Scientist: The target is a helix-turn-helix transcriptional regulator from Mesorhizobium: MTKVEHLTPHQSREARRLLNWSRVRLAVKSSLGEGTIGDFENGRRIPRSWKLAAMRQALEGAGVVFAVGGPKLSDPPKGEAGTATPDG

The starting binder is a nanobody, numbered sequentially along its chain: QVQLQESGGGLVQAGGSLRLSCAASGTISSDSITGWYRQAPGKEREFVAAITRRGNADYADSVKGRFTISRDNAKNTVYLQMNSLKPEDTAVYYCAVLNFDPRTGIGTEYWGQGTQVTVSS

Predicted starting complex, target first:
């Protein structure tokens, strides 16, 4: 009965952290409002399935793999890595 | 319907600055996102920066610290200030607005025609 695992708020936040993406960046990449993503990630509202799929597709397209034990990067983007490298 | 007009492109020496403008006509939703994208010859279009109506911005790593996106709500215009320009910034720059239907939440992308930025060494 398991077709596709739905993206959870925790998975979304962790995937963005791995990519060093703001909610704005995910919103742009998934063609959703920033508020939709924020409400989802904060547990205030569950979006319709097509919105969850769009968020997941955007994250996977950027290199996130949703595996047992949580999201991981297949090829971390060097310019978007969340390393604490301060710049101007 | 939303129409976008870019301006401010041109030829500039490396290390120089340009300011791009994106003027929007039509109804822009309160949750819209305006972004800049660029495409160099033979390459895929890439994200540069985006800003929400409230002023929350995001940038590609390649432009952080050099480019600033801002908006003037009175003029319905979004700007991209580009400083410390490099030859690899040479591209056609496109403005895009992701606008949302308040009833359905469905987003529609509107694109400008593009403006050429050329950075000579």
């Amino acid at each position: 009965m398991t077709k596709v695992e739905h993206l959870t708020p925790h998975q979304s936040r962790e995937a963005r952290r791995l990519l060093n993406w703001s909610r704005v960046r995910l919103a742009v990449k998934s063609s959703l409002g920033e508020g939709t993503i924020g409400d989802f990630e904060n547990g205030r509202r569950i979006p319709r399935s097509w919105k969850l799929a769009a968020m997941r597709q955007a994250l996977e397209g950027a290199g996130v793999v949703f595996a047992v034990g949580g999201p991981k990067l297949s090829d971390p983007p060097k310019g978007e890595a969340g390393t604490a490298t301060p710049d101007g | 319907q939303v129409q976008l007009q870019e301006s401010g492109g041109g030829l500039v020496q490396a290390g120089g600055s340009l300011r791009l403008s994106c003027a929007a006509s039509g109804t822009i939703s309160s949750d819209s996102i305006t972004g800049w994208y660029r495409q160099a010859p033979g390459k895929e279009r890439e994200f540069v920066a985006a800003i929400t109506r409230r002023g929350n911005a995001d940038y590609a790593d390649s432009v952080k610290g050099r480019f600033t996106i801002s908006r003037d709500n009175a003029k319905n215009t979004v700007y991209l200030q580009m400083n410390s320009l490099k030859p690899e910034d040479t591209a056609v720059y496109y403005c895009a607005v992701l606008n949302f239907d308040p009833r359905t939440g469905i987003g529609t992308e509107y694109w400008g025609q593009g403006t050429q930025v050329t950075v000579s060494s």

Colleague: All structures and binding outcomes here are computed, not measured.

Scientist: The binder's I33, in CDR1, rests against A27 and V28 in a target helix. Does the I33→V mutant bind more tightly than the starting design, our baseline?

Colleague: No, less tightly in the prediction, with no reliable placement on the target. Valine is one carbon smaller and may fall short of that hydrophobic patch.

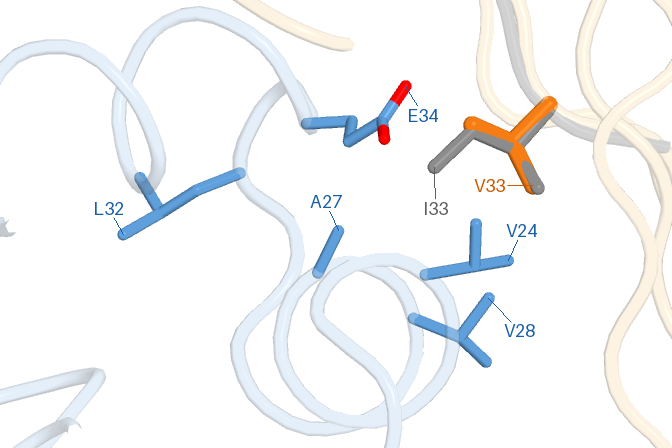
I33→V overlaid on the earlier pose near target A27 and V28, with the old side chain gray, the new one orange and target residues blue. Here and below, any dashes link polar atoms that lie close in one sampled model; the text goes by what most predictions agree on, which may be fewer bonds.

Scientist: L98, in CDR3, lies against S31 in a target loop. Following L98→H, how does the binder compare?

Colleague: It is predicted to bind worse, and its position becomes uncertain. A polar ring is probably a poor substitute for leucine's nonpolar surface here.

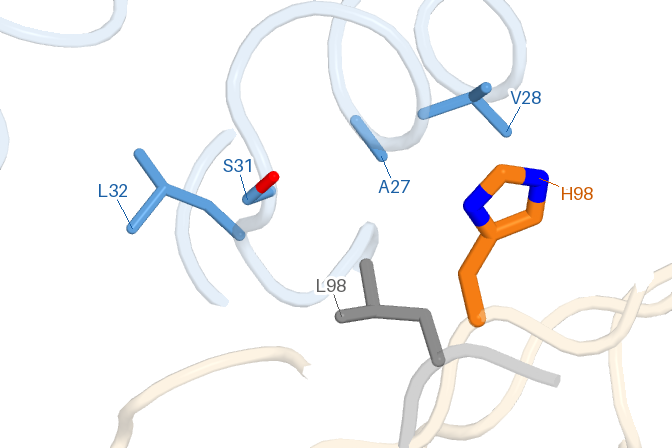
L98→H beside target V28 and S31.

Scientist: In CDR2, D58 hydrogen-bonds to target S22, contacts V24 and R25, and forms a salt bridge with R25. Does D58→L help, or is it a liability?

Colleague: It's a predicted liability, with no dependable binding arrangement. Leucine's side chain can make neither the hydrogen bond nor the salt bridge, which likely matters.

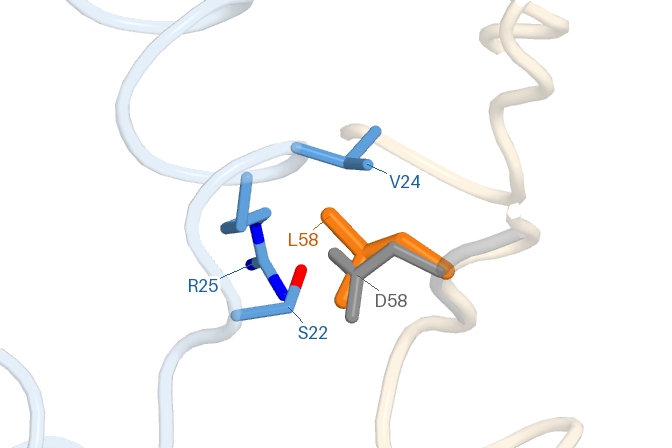
D58→L overlaid on the earlier pose, with target S22, V24 and R25.

Scientist: T52, also in CDR2, sits against target V24. Any binding penalty from T52→S?

Colleague: None predicted, and no bonus either. Serine gives up V24 but hydrogen-bonds to target E34, while the binder's D31 gains contact with target G33 and a hydrogen bond to the G35 backbone. The gains and loss may cancel. T52 stays.

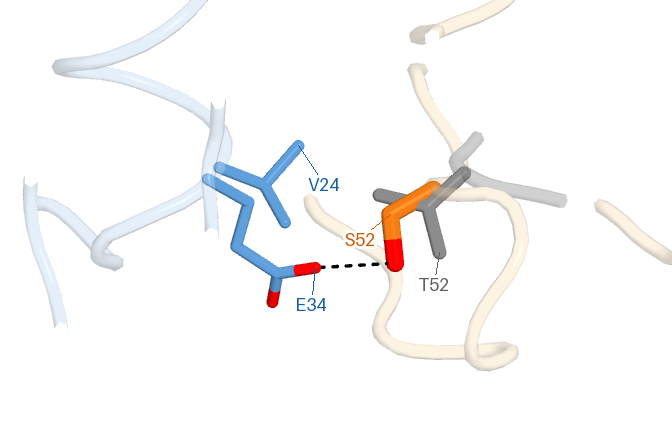
T52→S with target V24 and E34.

Scientist: A57, in CDR2, has no consistent contact with the target. Imagine changing only A57→L. How would affinity compare?

Colleague: Predicted affinity is higher, making this the new baseline. Leucine only grazes target S22 and V24, but the binder's D58 now nestles against S22, and its framework D61 hydrogen-bonds to target N20. The benefit may be indirect, through how the neighbors settle.

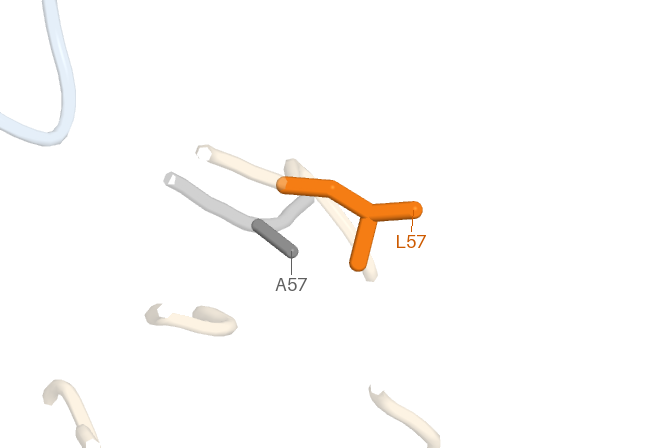
A57→L, with no target residue close enough to be drawn.

Scientist: G107, in CDR3, just brushes target S31. Does the G107→L mutant bind more tightly?

Colleague: No, far less tightly in the prediction, and no clear docking emerges. There may be no room for a side chain, or the loop may need a backbone shape that glycine adopts easily.

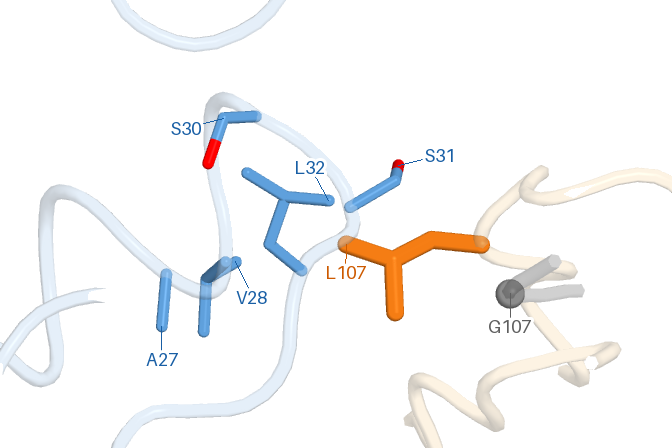
G107→L overlaid on the earlier pose near target S31 and L32.

Scientist: D58 still engages target S22, V24 and R25. Following D58→M, how does the binder compare with the baseline?

Colleague: It is expected to bind far worse, with its placement unresolved. Methionine is flexible but uncharged, so it presumably cannot replace aspartate's polar links.

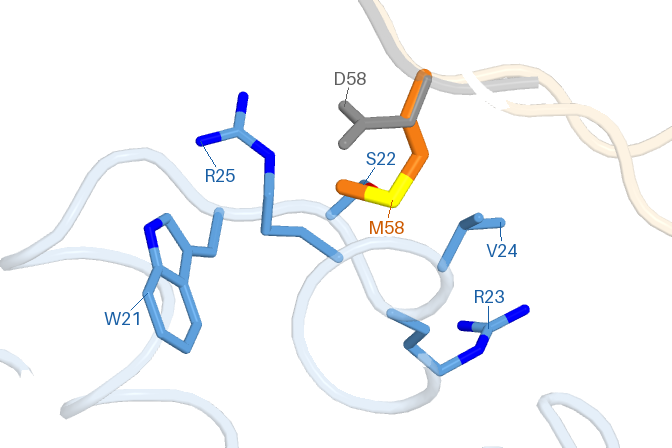
D58→M overlaid on the earlier pose, with target S22, V24 and R25.

Scientist: F100, in CDR3, covers the target loop at S31, L32 and G33. Is F100→V an improvement or a liability?

Colleague: It improves predicted binding and joins L57 in the baseline. Valine touches only G33, and the binder shifts, its I33 losing target A27. In return, the binder's G105 and G107 make backbone-to-backbone hydrogen bonds with target G33 and S31, respectively, and its T104 backbone bonds to target K51. Removing the bulky ring seems to let the two loops meet directly.

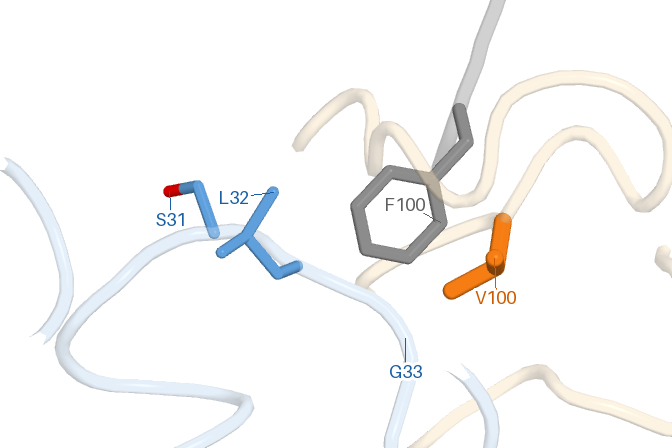
F100→V against target S31, L32 and G33.

Scientist: Take G105, with that backbone bond to target G33. Any penalty from G105→L?

Colleague: Yes, a large predicted penalty, and the complex no longer has a trustworthy arrangement. A side chain could crowd or reshape CDR3 where the backbones pair.

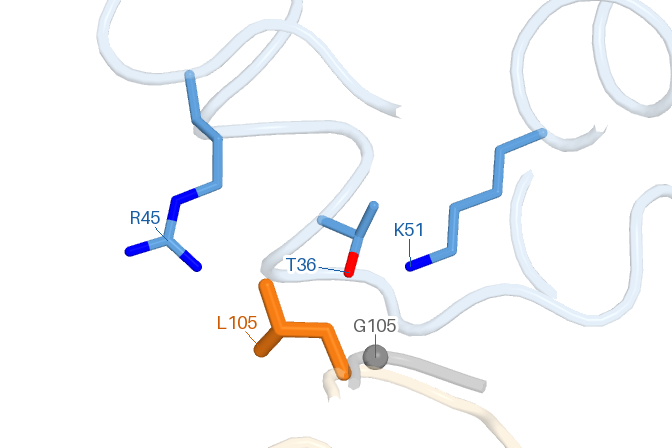
G105→L near target T36, R45 and K51.

Scientist: Imagine the baseline with only D58→E, at the residue holding target S22, V24 and R25. How would affinity compare?

Colleague: Predicted affinity is far lower, with no convincing fit. Glutamate keeps the charge but adds a carbon, which suggests that reach matters as well.

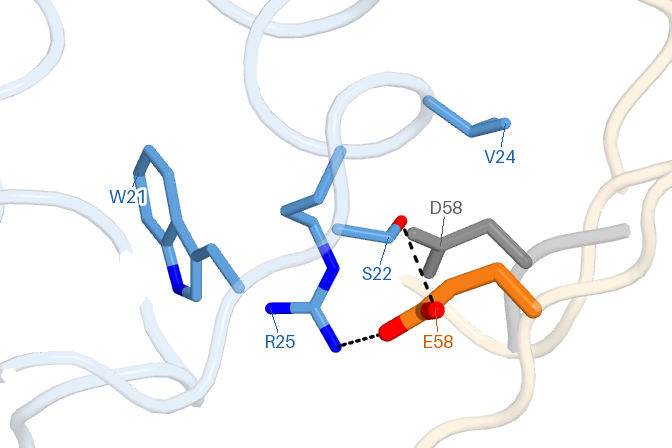
D58→E with target S22, V24 and R25.

Scientist: L98 still leans on target S31. Does the L98→E mutant bind more tightly?

Colleague: No, it is modelled as binding far less tightly, in no well-defined position. Sheltering a charge without a partner is costly, and together with histidine this points to a need for a nonpolar residue.

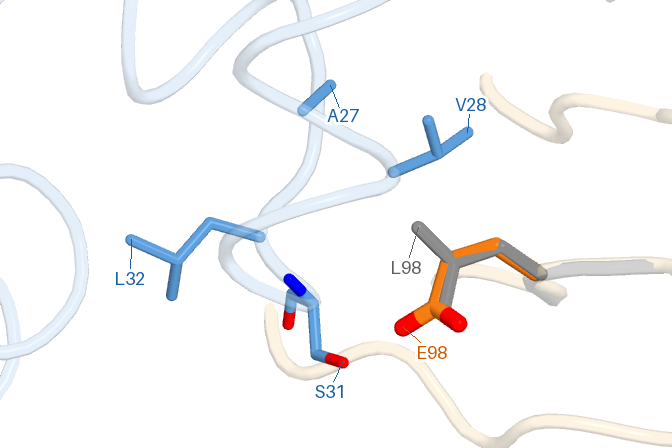
L98→E overlaid on the earlier pose near target V28 and S31.

Scientist: Following G105→F, at the glycine paired with target G33's backbone, how does the binder compare?

Colleague: It is predicted to bind far worse, and where it sits is unclear. Like leucine, the ring probably hinders the close approach that glycine allows.

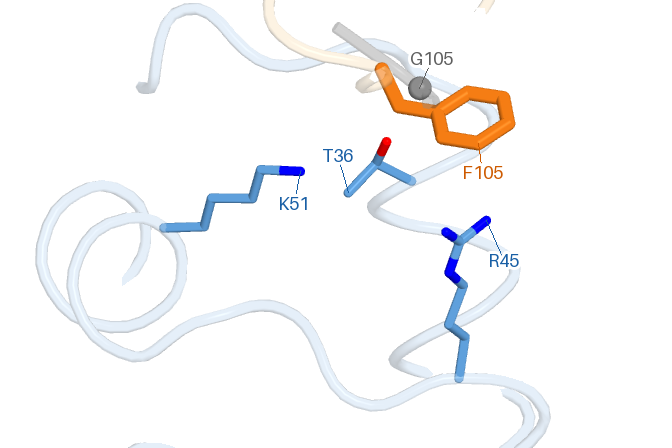
G105→F near target T36, R45 and K51.

Scientist: E109, in CDR3, makes only glancing contact with target V28 and S31. Does E109→F help or hurt?

Colleague: It greatly improves predicted binding, so F109 enters the baseline alongside L57 and V100. The ring settles against target V28, and the binder's L98 now reaches V28 too. Replacing a charge with a nonpolar surface likely completes a hydrophobic cluster around that valine.

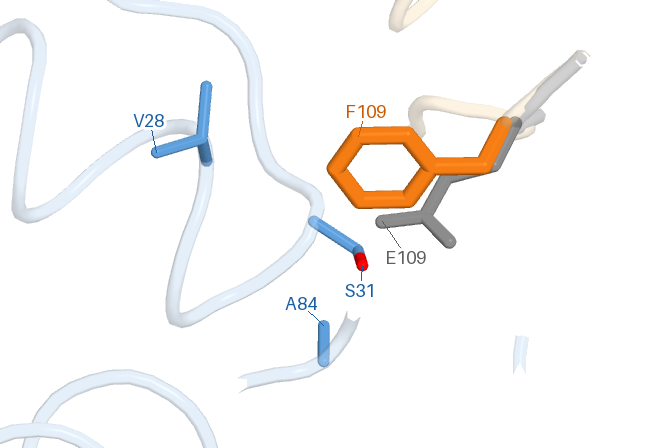
E109→F near target V28 and S31, with the old binder overlaid on the new pose.

Scientist: D58 now hydrogen-bonds to target S22's backbone as well, keeping its other contacts with S22, V24 and R25. Any penalty from D58→L in this baseline?

Colleague: Yes, a large one in the prediction, again without a credible placement. The added hydrophobic contact elsewhere apparently cannot make up for this polar anchor.

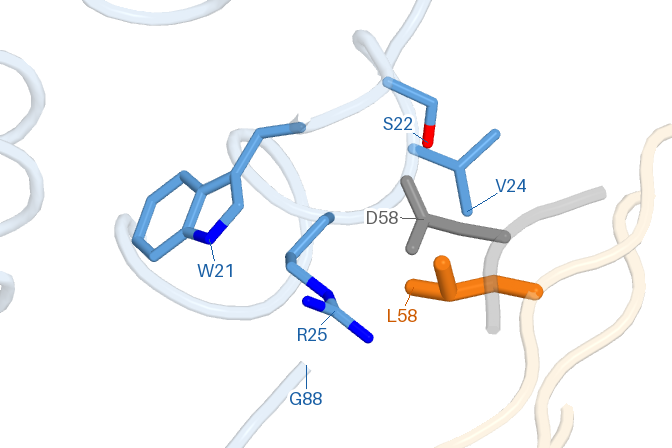
D58→L with target S22, V24 and R25.

Scientist: And imagine D58→E in this baseline, altering those same links to target S22, V24 and R25. How would affinity compare?

Colleague: Predicted affinity is lower. This time glutamate keeps the S22 hydrogen bonds, the V24 and R25 contacts and the salt bridge. But it fits less snugly against S22, and the binder's Y59 backbone loses its hydrogen bond to R25. The extra length may hold CDR2 away.

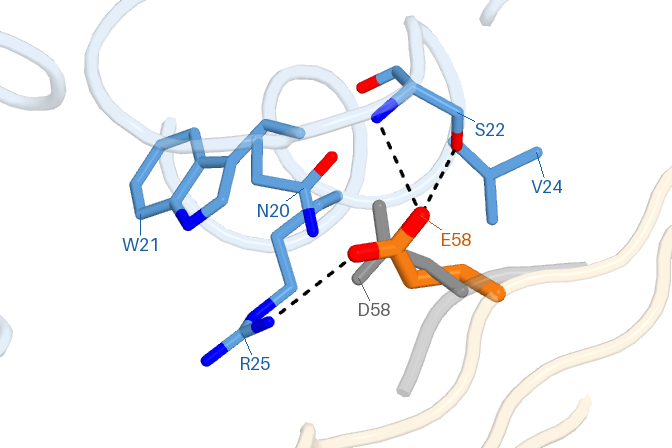
D58→E with target N20, S22, V24 and R25.

Scientist: G105 still pairs with the backbone of target G33. Does the G105→I mutant bind more tightly?

Colleague: No, far less tightly in the prediction. Isoleucine touches target T36 and the binder's I33 gains target V24, but the G33 bond disappears, as does D58's bond to the S22 backbone. New side-chain contact seems a poor trade for backbone pairing.

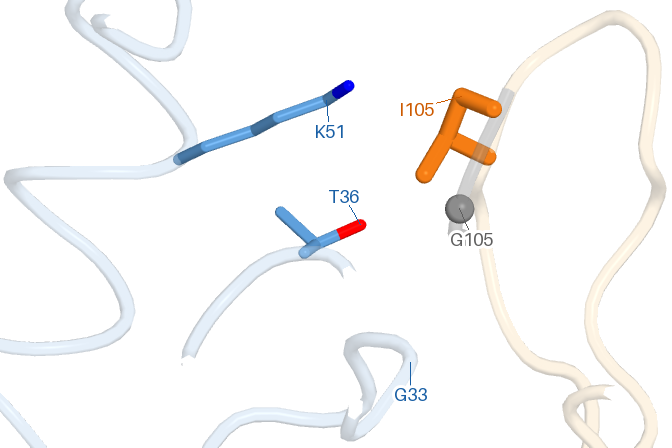
G105→I with target G33, T36 and K51.

Scientist: Which design is best overall?

Colleague: The one carrying A57→L, F100→V and E109→F. It is predicted to bind far better than the start, with a confidently modelled interface: QVQLQESGGGLVQAGGSLRLSCAASGTISSDSITGWYRQAPGKEREFVAAITRRGNLDYADSVKGRFTISRDNAKNTVYLQMNSLKPEDTAVYYCAVLNVDPRTGIGTFYWGQGTQVTVSS

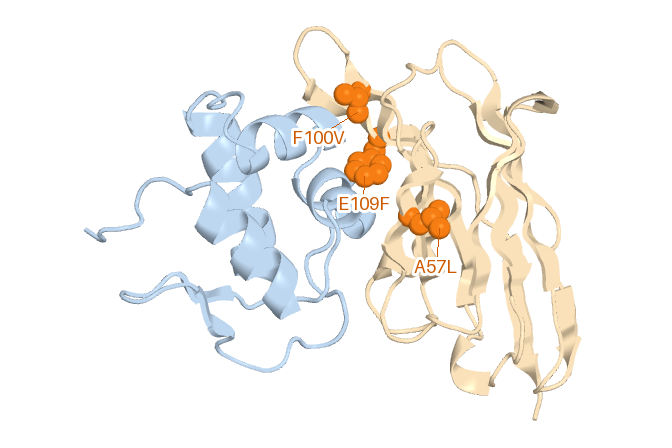
The whole final complex, with the target pale blue, the binder pale orange and side chains that differ from the start as orange spheres.

Scientist: So what does this target want from a binder?

Colleague: The predictions favor a short acidic anchor, the binder's D58, against target S22 and R25. Nonpolar replacements fare worse, and so does the longer glutamate. They also favor a hydrophobic cluster around target V28, supplied by the binder's I33, F47, L98 and F109, although F47 itself is never varied. Avoid shrinking 33 to valine or putting polar or charged residues at 98.

Along the target's S31 to G33 loop, they favor backbone pairing, with a modest side chain such as valine at binder position 100 and glycines at 105 and 107. In CDR2, leucine at 57 seems to help indirectly, and 52 accepts threonine or serine. Bulk appears useful beside the exposed V28, but is best avoided where the backbones meet.